The target is a Cupin 2 conserved barrel domain-containing protein.

Target sequence: MSFLPPETDEAGTRSRDAGFAAPEVVAAVGTVPFQAAVFTVPAGARTLPDRHPGVQELWLVQQGHGHVHCAGLARPAGPGTLIALAGDETHQLVAGAEDMTVLSLWWRT

Starting minibinder sequence: MKREEGRYELKMVTYIIEIEKLDDEGTYLFTLRNGKAVFKIKIQADNLVKILILLMETSKNKKEKKELKEIIDIISKDEGLDVEKLKEELKR

Co-folded model of the target and the binder:
Amino acid sequence: MSFLPPETDEAGTRSRDAGFAAPEVVAAVGTVPFQAAVFTVPAGARTLPDRHPGVQELWLVQQGHGHVHCAGLARPAGPGTLIALAGDETHQLVAGAEDMTVLSLWWRT
Amino acid sequence: MKREEGRYELKMVTYIIEIEKLDDEGTYLFTLRNGKAVFKIKIQADNLVKILILLMETSKNKKEKKELKEIIDIISKDEGLDVEKLKEELKR
């Protein structure tokens, strides 16, 4: 079983800002069920709206600028932005004028 | 990269990585920091090196890549990890 990086699409929803989800998150990650990937949202594109209750996720934006949509809010995101996603609300990453590359880490809770 | 026995700080262009060895069983504390936003996880060395490889391979900055390669080499040597094997596992 795997949680793949979000697919790109034009539908919009929102994600939480990492700074407001938790100023410090410490999770025990052992031999399972930790997963990681880097995904790219092409310029002008957006991920499909995604929701995964019971799975927490962290995004670190490596390149590009855009917005994270979650819970009726849109927040700017750019290189170095950390986004904590609890997975119980629909979230979407919307790329601006540049490709966005994002490290995604996710685990079951 | 700053290094102090079992603790490392890597300043990327737009964020900070902190790494701390927690025990002799390959457990590390991995921290991503950008201002007030902080993410910390306890992680086994093999998974930590996989994350660092992902960051190194996708970075467009030569200084970032160099520092990431350096920490990958240090940790993999200390923990007896085969970096090429870990790269293969990431392709799955």

All structures and effects on binding here are computed, not measured, and each outcome reflects how a structure prediction model rates the interface.

Trial 1 makes N34E/F39Y in the binder. Asn34, on strand 4, hydrogen-bonds to the backbone of target Gly80, and Phe39, on strand 5, rests against target Val25, Leu58, Leu105 and Trp107. The pair scores far below the starting design, and the model finds no reliable placement for the binder. A hydroxyl in a nonpolar pocket and a longer, charged side chain beside Gly80 could both be costly, but their effects cannot be separated.

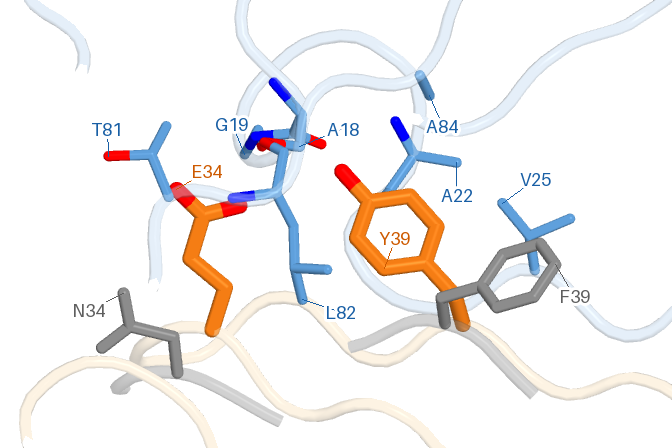
N34E/F39Y laid onto the earlier pose near target Val25, Thr81 and Leu82, with old side chains gray, new ones orange and target residues blue. Throughout, dashed lines are the polar contacts of just the one model drawn; a bond that most other predictions lack is treated as absent in the text.

Trial 2 introduces Y15K in a binder loop, where Tyr15 lies against target Leu60 and Gly80. The calculation strongly disfavors the replacement relative to the starting design, and no dependable pose emerges. The aromatic ring probably covers this nonpolar patch in a way that a flexible, charged lysine cannot.

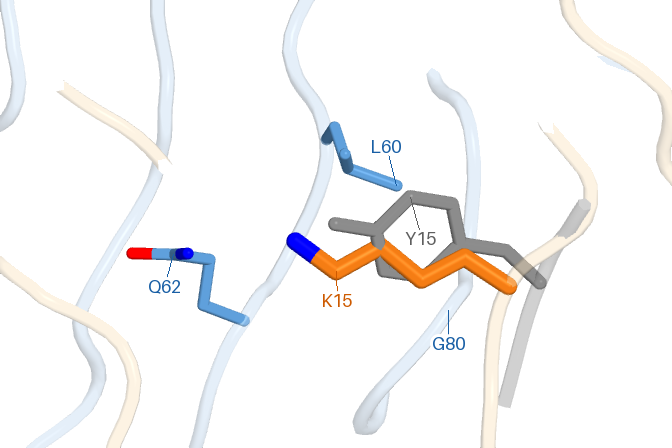
Y15K laid onto the earlier pose, with target Leu60, Gln62 and Gly80.

Trial 3 changes the neighboring loop residue with T14N. Binder Thr14 touches target Pro79 and hydrogen-bonds to the backbone of target Gly80. The variant scores above the starting design and becomes the best design so far. Asn14 stays against Pro79 without the hydrogen bond, and binder Asn34 keeps its own bond to Gly80 while losing its packing there. These contacts do not explain the gain.

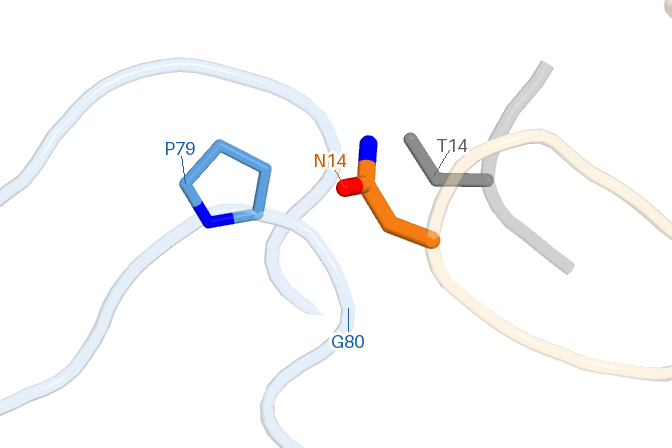
T14N beside target Pro79 and Gly80.

Trial 4 adds Y15D/N34P to the T14N design, replacing the ring that covers target Leu60 and Gly80 and the asparagine that bonds to the Gly80 backbone. The combination is predicted to destabilize the complex greatly. The binder adopts a different pose, with Asp15 against target Phe34 and Pro34 against target Phe34 and Gln35. Aspartate is a poor substitute for an aromatic surface, and proline tends to disrupt a strand, so either could be responsible.

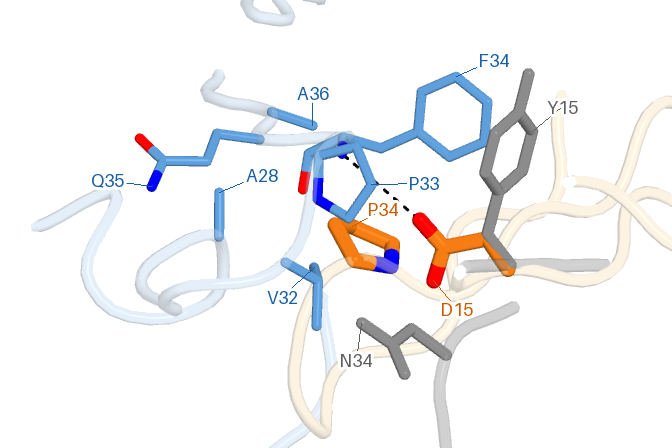
Y15D/N34P near target Phe34 and Gln35, with the earlier binder laid onto the variant's pose.

Trial 5 tests L54Y on helix 1, where binder Leu54 sits among target Ala36, Ala37, Val38 and Leu103. It scores far below the best design so far. Tyr54 reaches the same residues, and the helix adds contacts from Leu55 to target Gln62 and from Thr58 to target Thr101. Extra contacts evidently need not mean a better fit: the large ring and its hydroxyl may be poorly accommodated on this aliphatic surface.

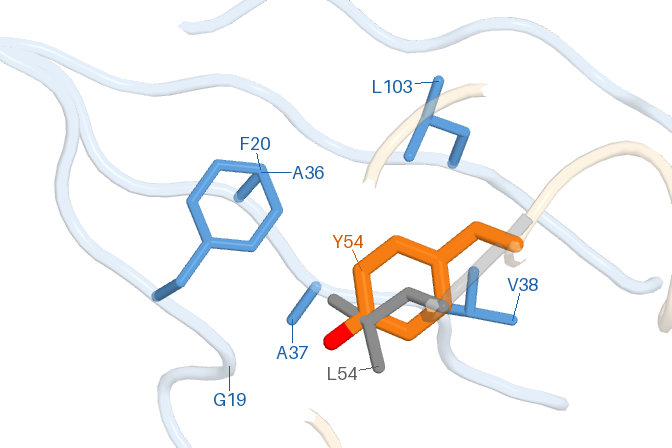
L54Y among target Phe20, Ala36, Ala37, Val38 and Leu103.

Trial 6 makes R33Q/L54A. Binder Arg33, on strand 4, only grazes target Leu82, while Leu54 occupies the patch between target Ala36 and Leu103. This pair is heavily disfavored, and the binder cannot be placed with confidence. Alanine would leave much of the patch uncovered, which is a plausible cause, although a contribution from Gln33 is not excluded.

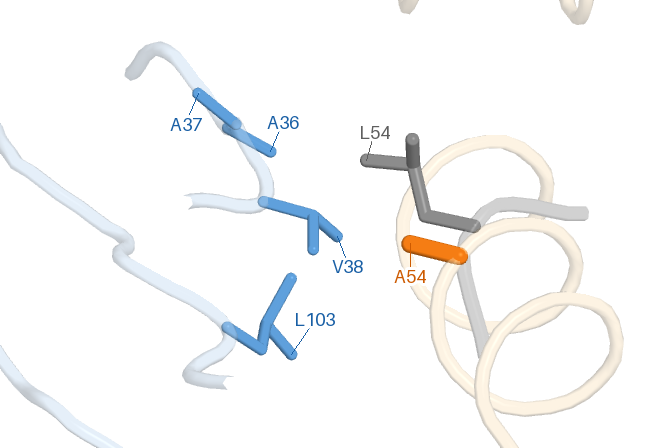
L54A facing target Ala36, Ala37, Val38 and Leu103.

Trial 7 places Q44K on strand 6, where binder Gln44 has no consistent contact with the target. The calculation favors the replacement, and it is carried forward with T14N. Lys44 likewise has no lasting partner on the target, so direct contacts do not account for the improvement. An effect of the added charge or of a change in the strand's conformation is possible.

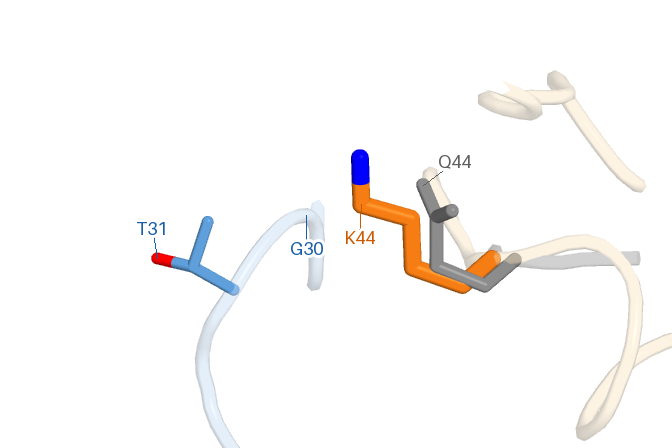
Q44K near target Gly30 and Thr31.

Trial 8 reverses a charge in a binder loop with K36E. Lys36 makes only glancing contact with target Ala22, Pro23 and Glu24. The variant falls far below the T14N/Q44K design in the calculation. Glu36 holds no steady contact, and binder Ile41 loses its contact with target Val29. Repulsion from target Glu24, in place of a loose attraction, is a reasonable explanation.

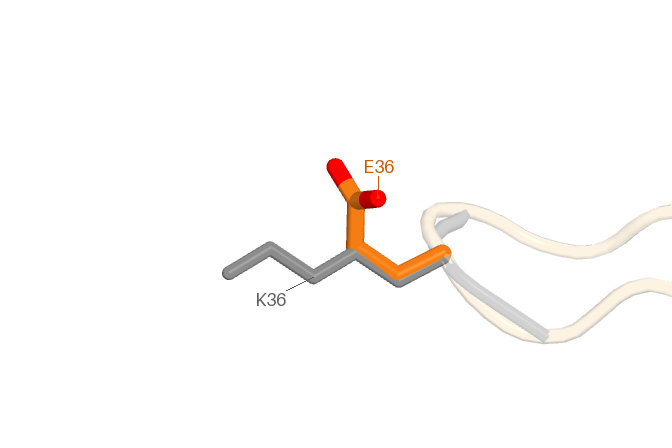
K36E, with the earlier binder laid onto the variant's pose and no target residue close enough to draw.

Trial 9 exchanges a helix 1 residue for its isomer with L54I. Binder Leu54 touches target Ala36, Ala37, Val38 and Leu103. The replacement is predicted to destabilize the complex substantially. Ile54 retains Ala36 and Leu103 but no longer reaches Ala37 or Val38. Isoleucine branches closer to the backbone, so this result, together with that for tyrosine, suggests that the site depends on leucine's shape as well as its nonpolar character.

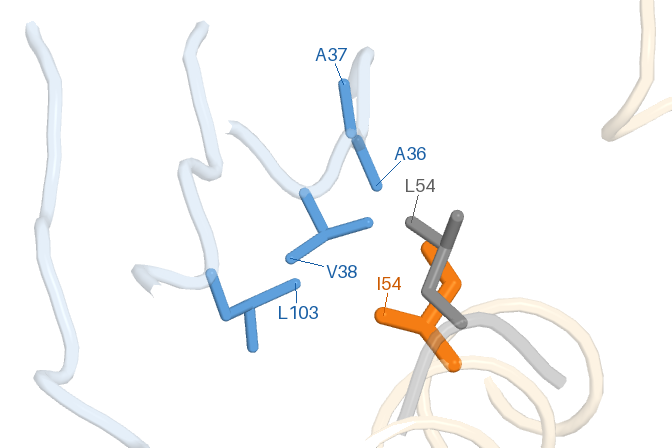
L54I with target Ala36, Ala37, Val38 and Leu103.

Trial 10 applies N14S to the binder loop residue that leans on target Pro79. Serine scores below asparagine and is not kept. Ser14 still touches Pro79, and binder Asn34 regains its packing on target Gly80. Elsewhere, binder Ile41 parts from target Val29, Leu54 parts from target Val38, and Thr58 loses a backbone hydrogen bond with target Gln63. The loop residue may therefore influence how distant parts of the binder are seated.

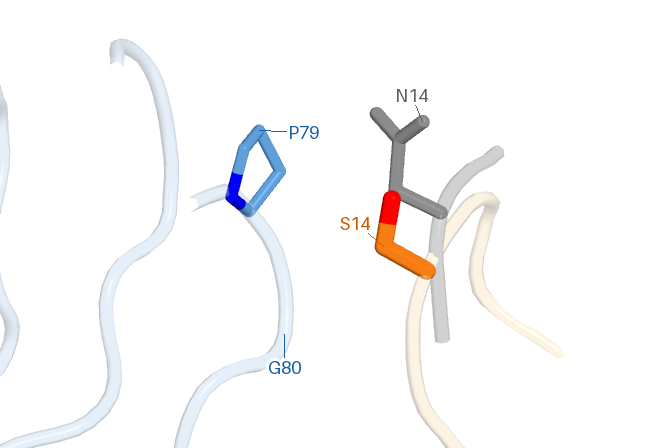
N14S beside target Pro79 and Gly80.

Trial 11 combines two chemically conservative replacements, R33K/L54V. Binder Arg33 brushes target Leu82, and Leu54 spans target Ala36, Ala37, Val38 and Leu103. The calculation strongly disfavors the variant and gives no trustworthy pose. Valine is branched like isoleucine and shorter still, so it probably fits the patch poorly, but this trial does not isolate it from Lys33.

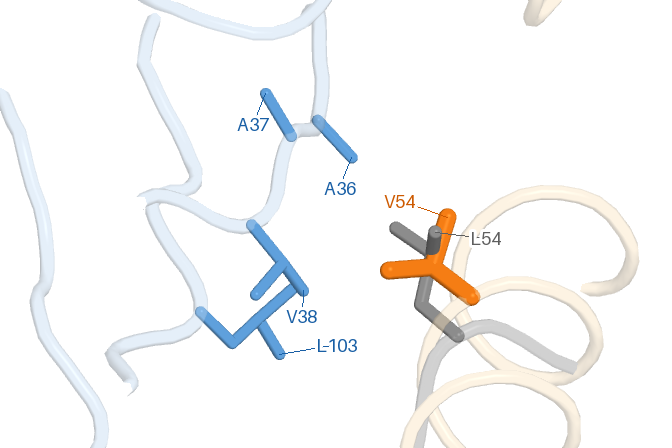
L54V opposite target Ala36, Ala37, Val38 and Leu103.

Trial 12 alters adjacent residues of binder strand 4 with R33V/N34Y. Arg33 has marginal contact with target Leu82, and Asn34 bonds to the backbone of target Gly80. The pair scores far below the best design so far, with no well-defined bound arrangement. A bulky tyrosine is unlikely to reproduce asparagine's short hydrogen bond, though the loss of arginine may also matter.

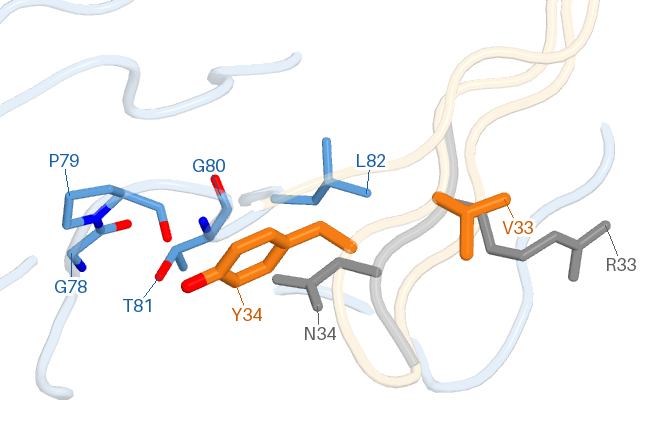
R33V/N34Y laid onto the earlier pose, near target Pro79, Gly80, Thr81 and Leu82.

Trial 13 makes N14D, turning the binder amide next to target Pro79 into a carboxylate of similar size. A large destabilization of the complex is predicted. Asp14 remains on Pro79, while binder Leu55 gains a backbone hydrogen bond to target Gln62 and Leu54 loses target Val38. Since the shape hardly changes, the likely cause is the negative charge or the loss of the amide's hydrogen-bond donor.

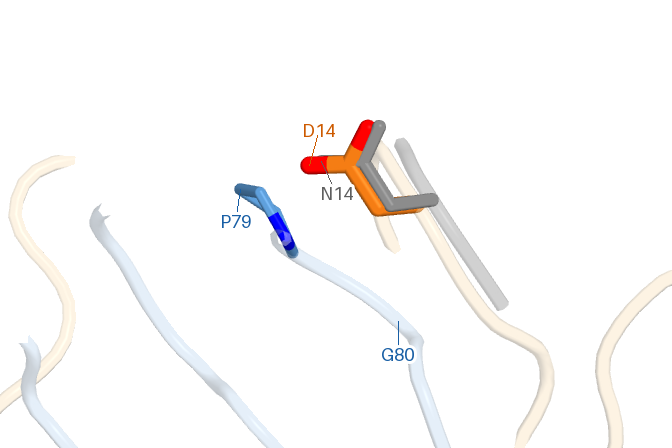
N14D beside target Pro79 and Gly80.

Trial 14 introduces K40Y in the binder loop between strands 5 and 6. In the best design so far, Lys40 lies against target Val26. Tyrosine is disfavored by a wide margin. The binder shifts on the target, and Tyr40 meets target Pro5 instead. The rigid ring may be hard to accommodate in the earlier arrangement, and the removal of a positive charge could contribute.

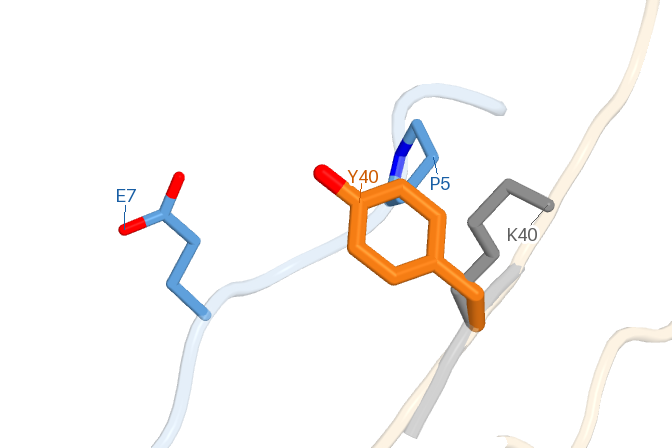
K40Y near target Pro5 and Glu7, with the earlier binder laid onto the variant's pose.

Trial 15 changes the same loop with K40R/I41P. Binder Lys40 touches target Val26, and Ile41 touches target Val29 and Phe34. The pair is predicted to stabilize the complex and joins T14N/Q44K in the best design so far. Arg40 has no persistent target contact, Pro41 keeps only Phe34, and binder Phe39 now also reaches that ring. Proline may stiffen the loop in a shape that suits this packing while arginine preserves the charge, but neither replacement can be credited alone.

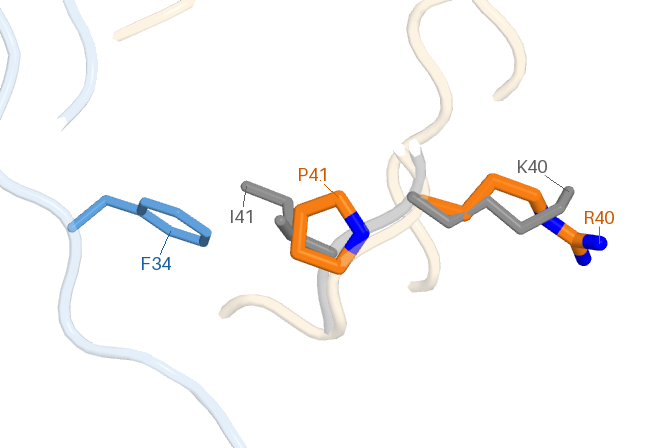
K40R/I41P near target Phe34, with the earlier binder laid onto the variant's pose.

Trial 16 tests P41F/K44R. Binder Pro41 rests on target Phe34, and Lys44 just skims target Thr31. The variant scores far below the best design so far. The pose shifts, and Phe41 contacts target Phe34, Leu58, Leu105 and Trp107, the pocket previously held by binder Phe39. Phe39 gives up Phe34 and Trp107 and picks up target Leu82 and Ala84. The two binder rings appear to compete for one site, although any effect of Arg44 is unresolved.

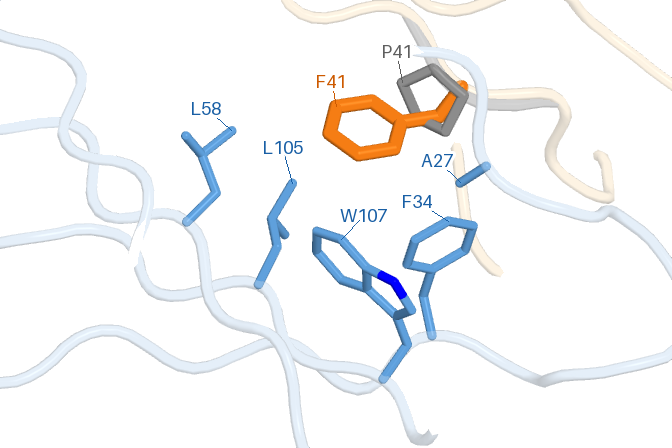
P41F among target Phe34, Leu58, Leu105 and Trp107, with the earlier binder laid onto the variant's pose.

The best design overall comes from trial 15 and carries T14N/K40R/I41P/Q44K. It scores far above the starting design, and its interface is predicted with confidence.

Final sequence: MKREEGRYELKMVNYIIEIEKLDDEGTYLFTLRNGKAVFRPKIKADNLVKILILLMETSKNKKEKKELKEIIDIISKDEGLDVEKLKEELKR

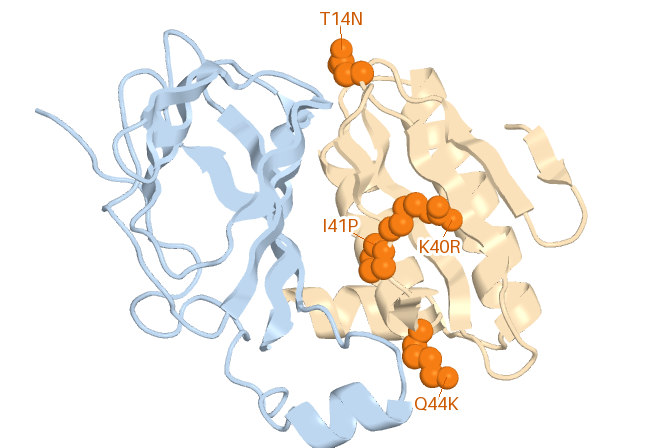
The whole final complex, with the target pale blue, the binder pale orange and the side chains of T14N/K40R/I41P/Q44K as orange spheres.

The predictions favor a binder that covers the target's nonpolar strand surface with closely fitting side chains. In the final model, binder Phe39 fills the pocket formed by target Phe34, Leu58, Leu105 and Trp107, with binder Pro41, Ile43 and Ile51 around it. Binder Tyr15, Leu32 and Ala37 cover the area of target Leu60 and Leu82, while binder Leu54 and Leu55 meet target Leu103. Hydrogen bonds border this surface, joining binder Asn34 to target Gly80, the backbone of binder Lys42 to that of target Val32, and binder Thr58 to target Gln62 and Gln63.

Single replacements give the clearest guidance for the binder. The calculation prefers leucine at 54 to tyrosine or isoleucine, an aromatic tyrosine at 15 to lysine, and a neutral asparagine at 14 to threonine, serine or aspartate. It also prefers lysine to the alternatives tested singly at the peripheral positions 36, 40 and 44. Support for Arg40 with Pro41, and for retaining Arg33, Asn34 and Phe39, comes only from paired replacements. The predictions argue against acidic residues at 14 and 36, a charge in place of the Tyr15 ring, a change of size or branching at 54, and additional aromatic rings in the loop beside Phe39.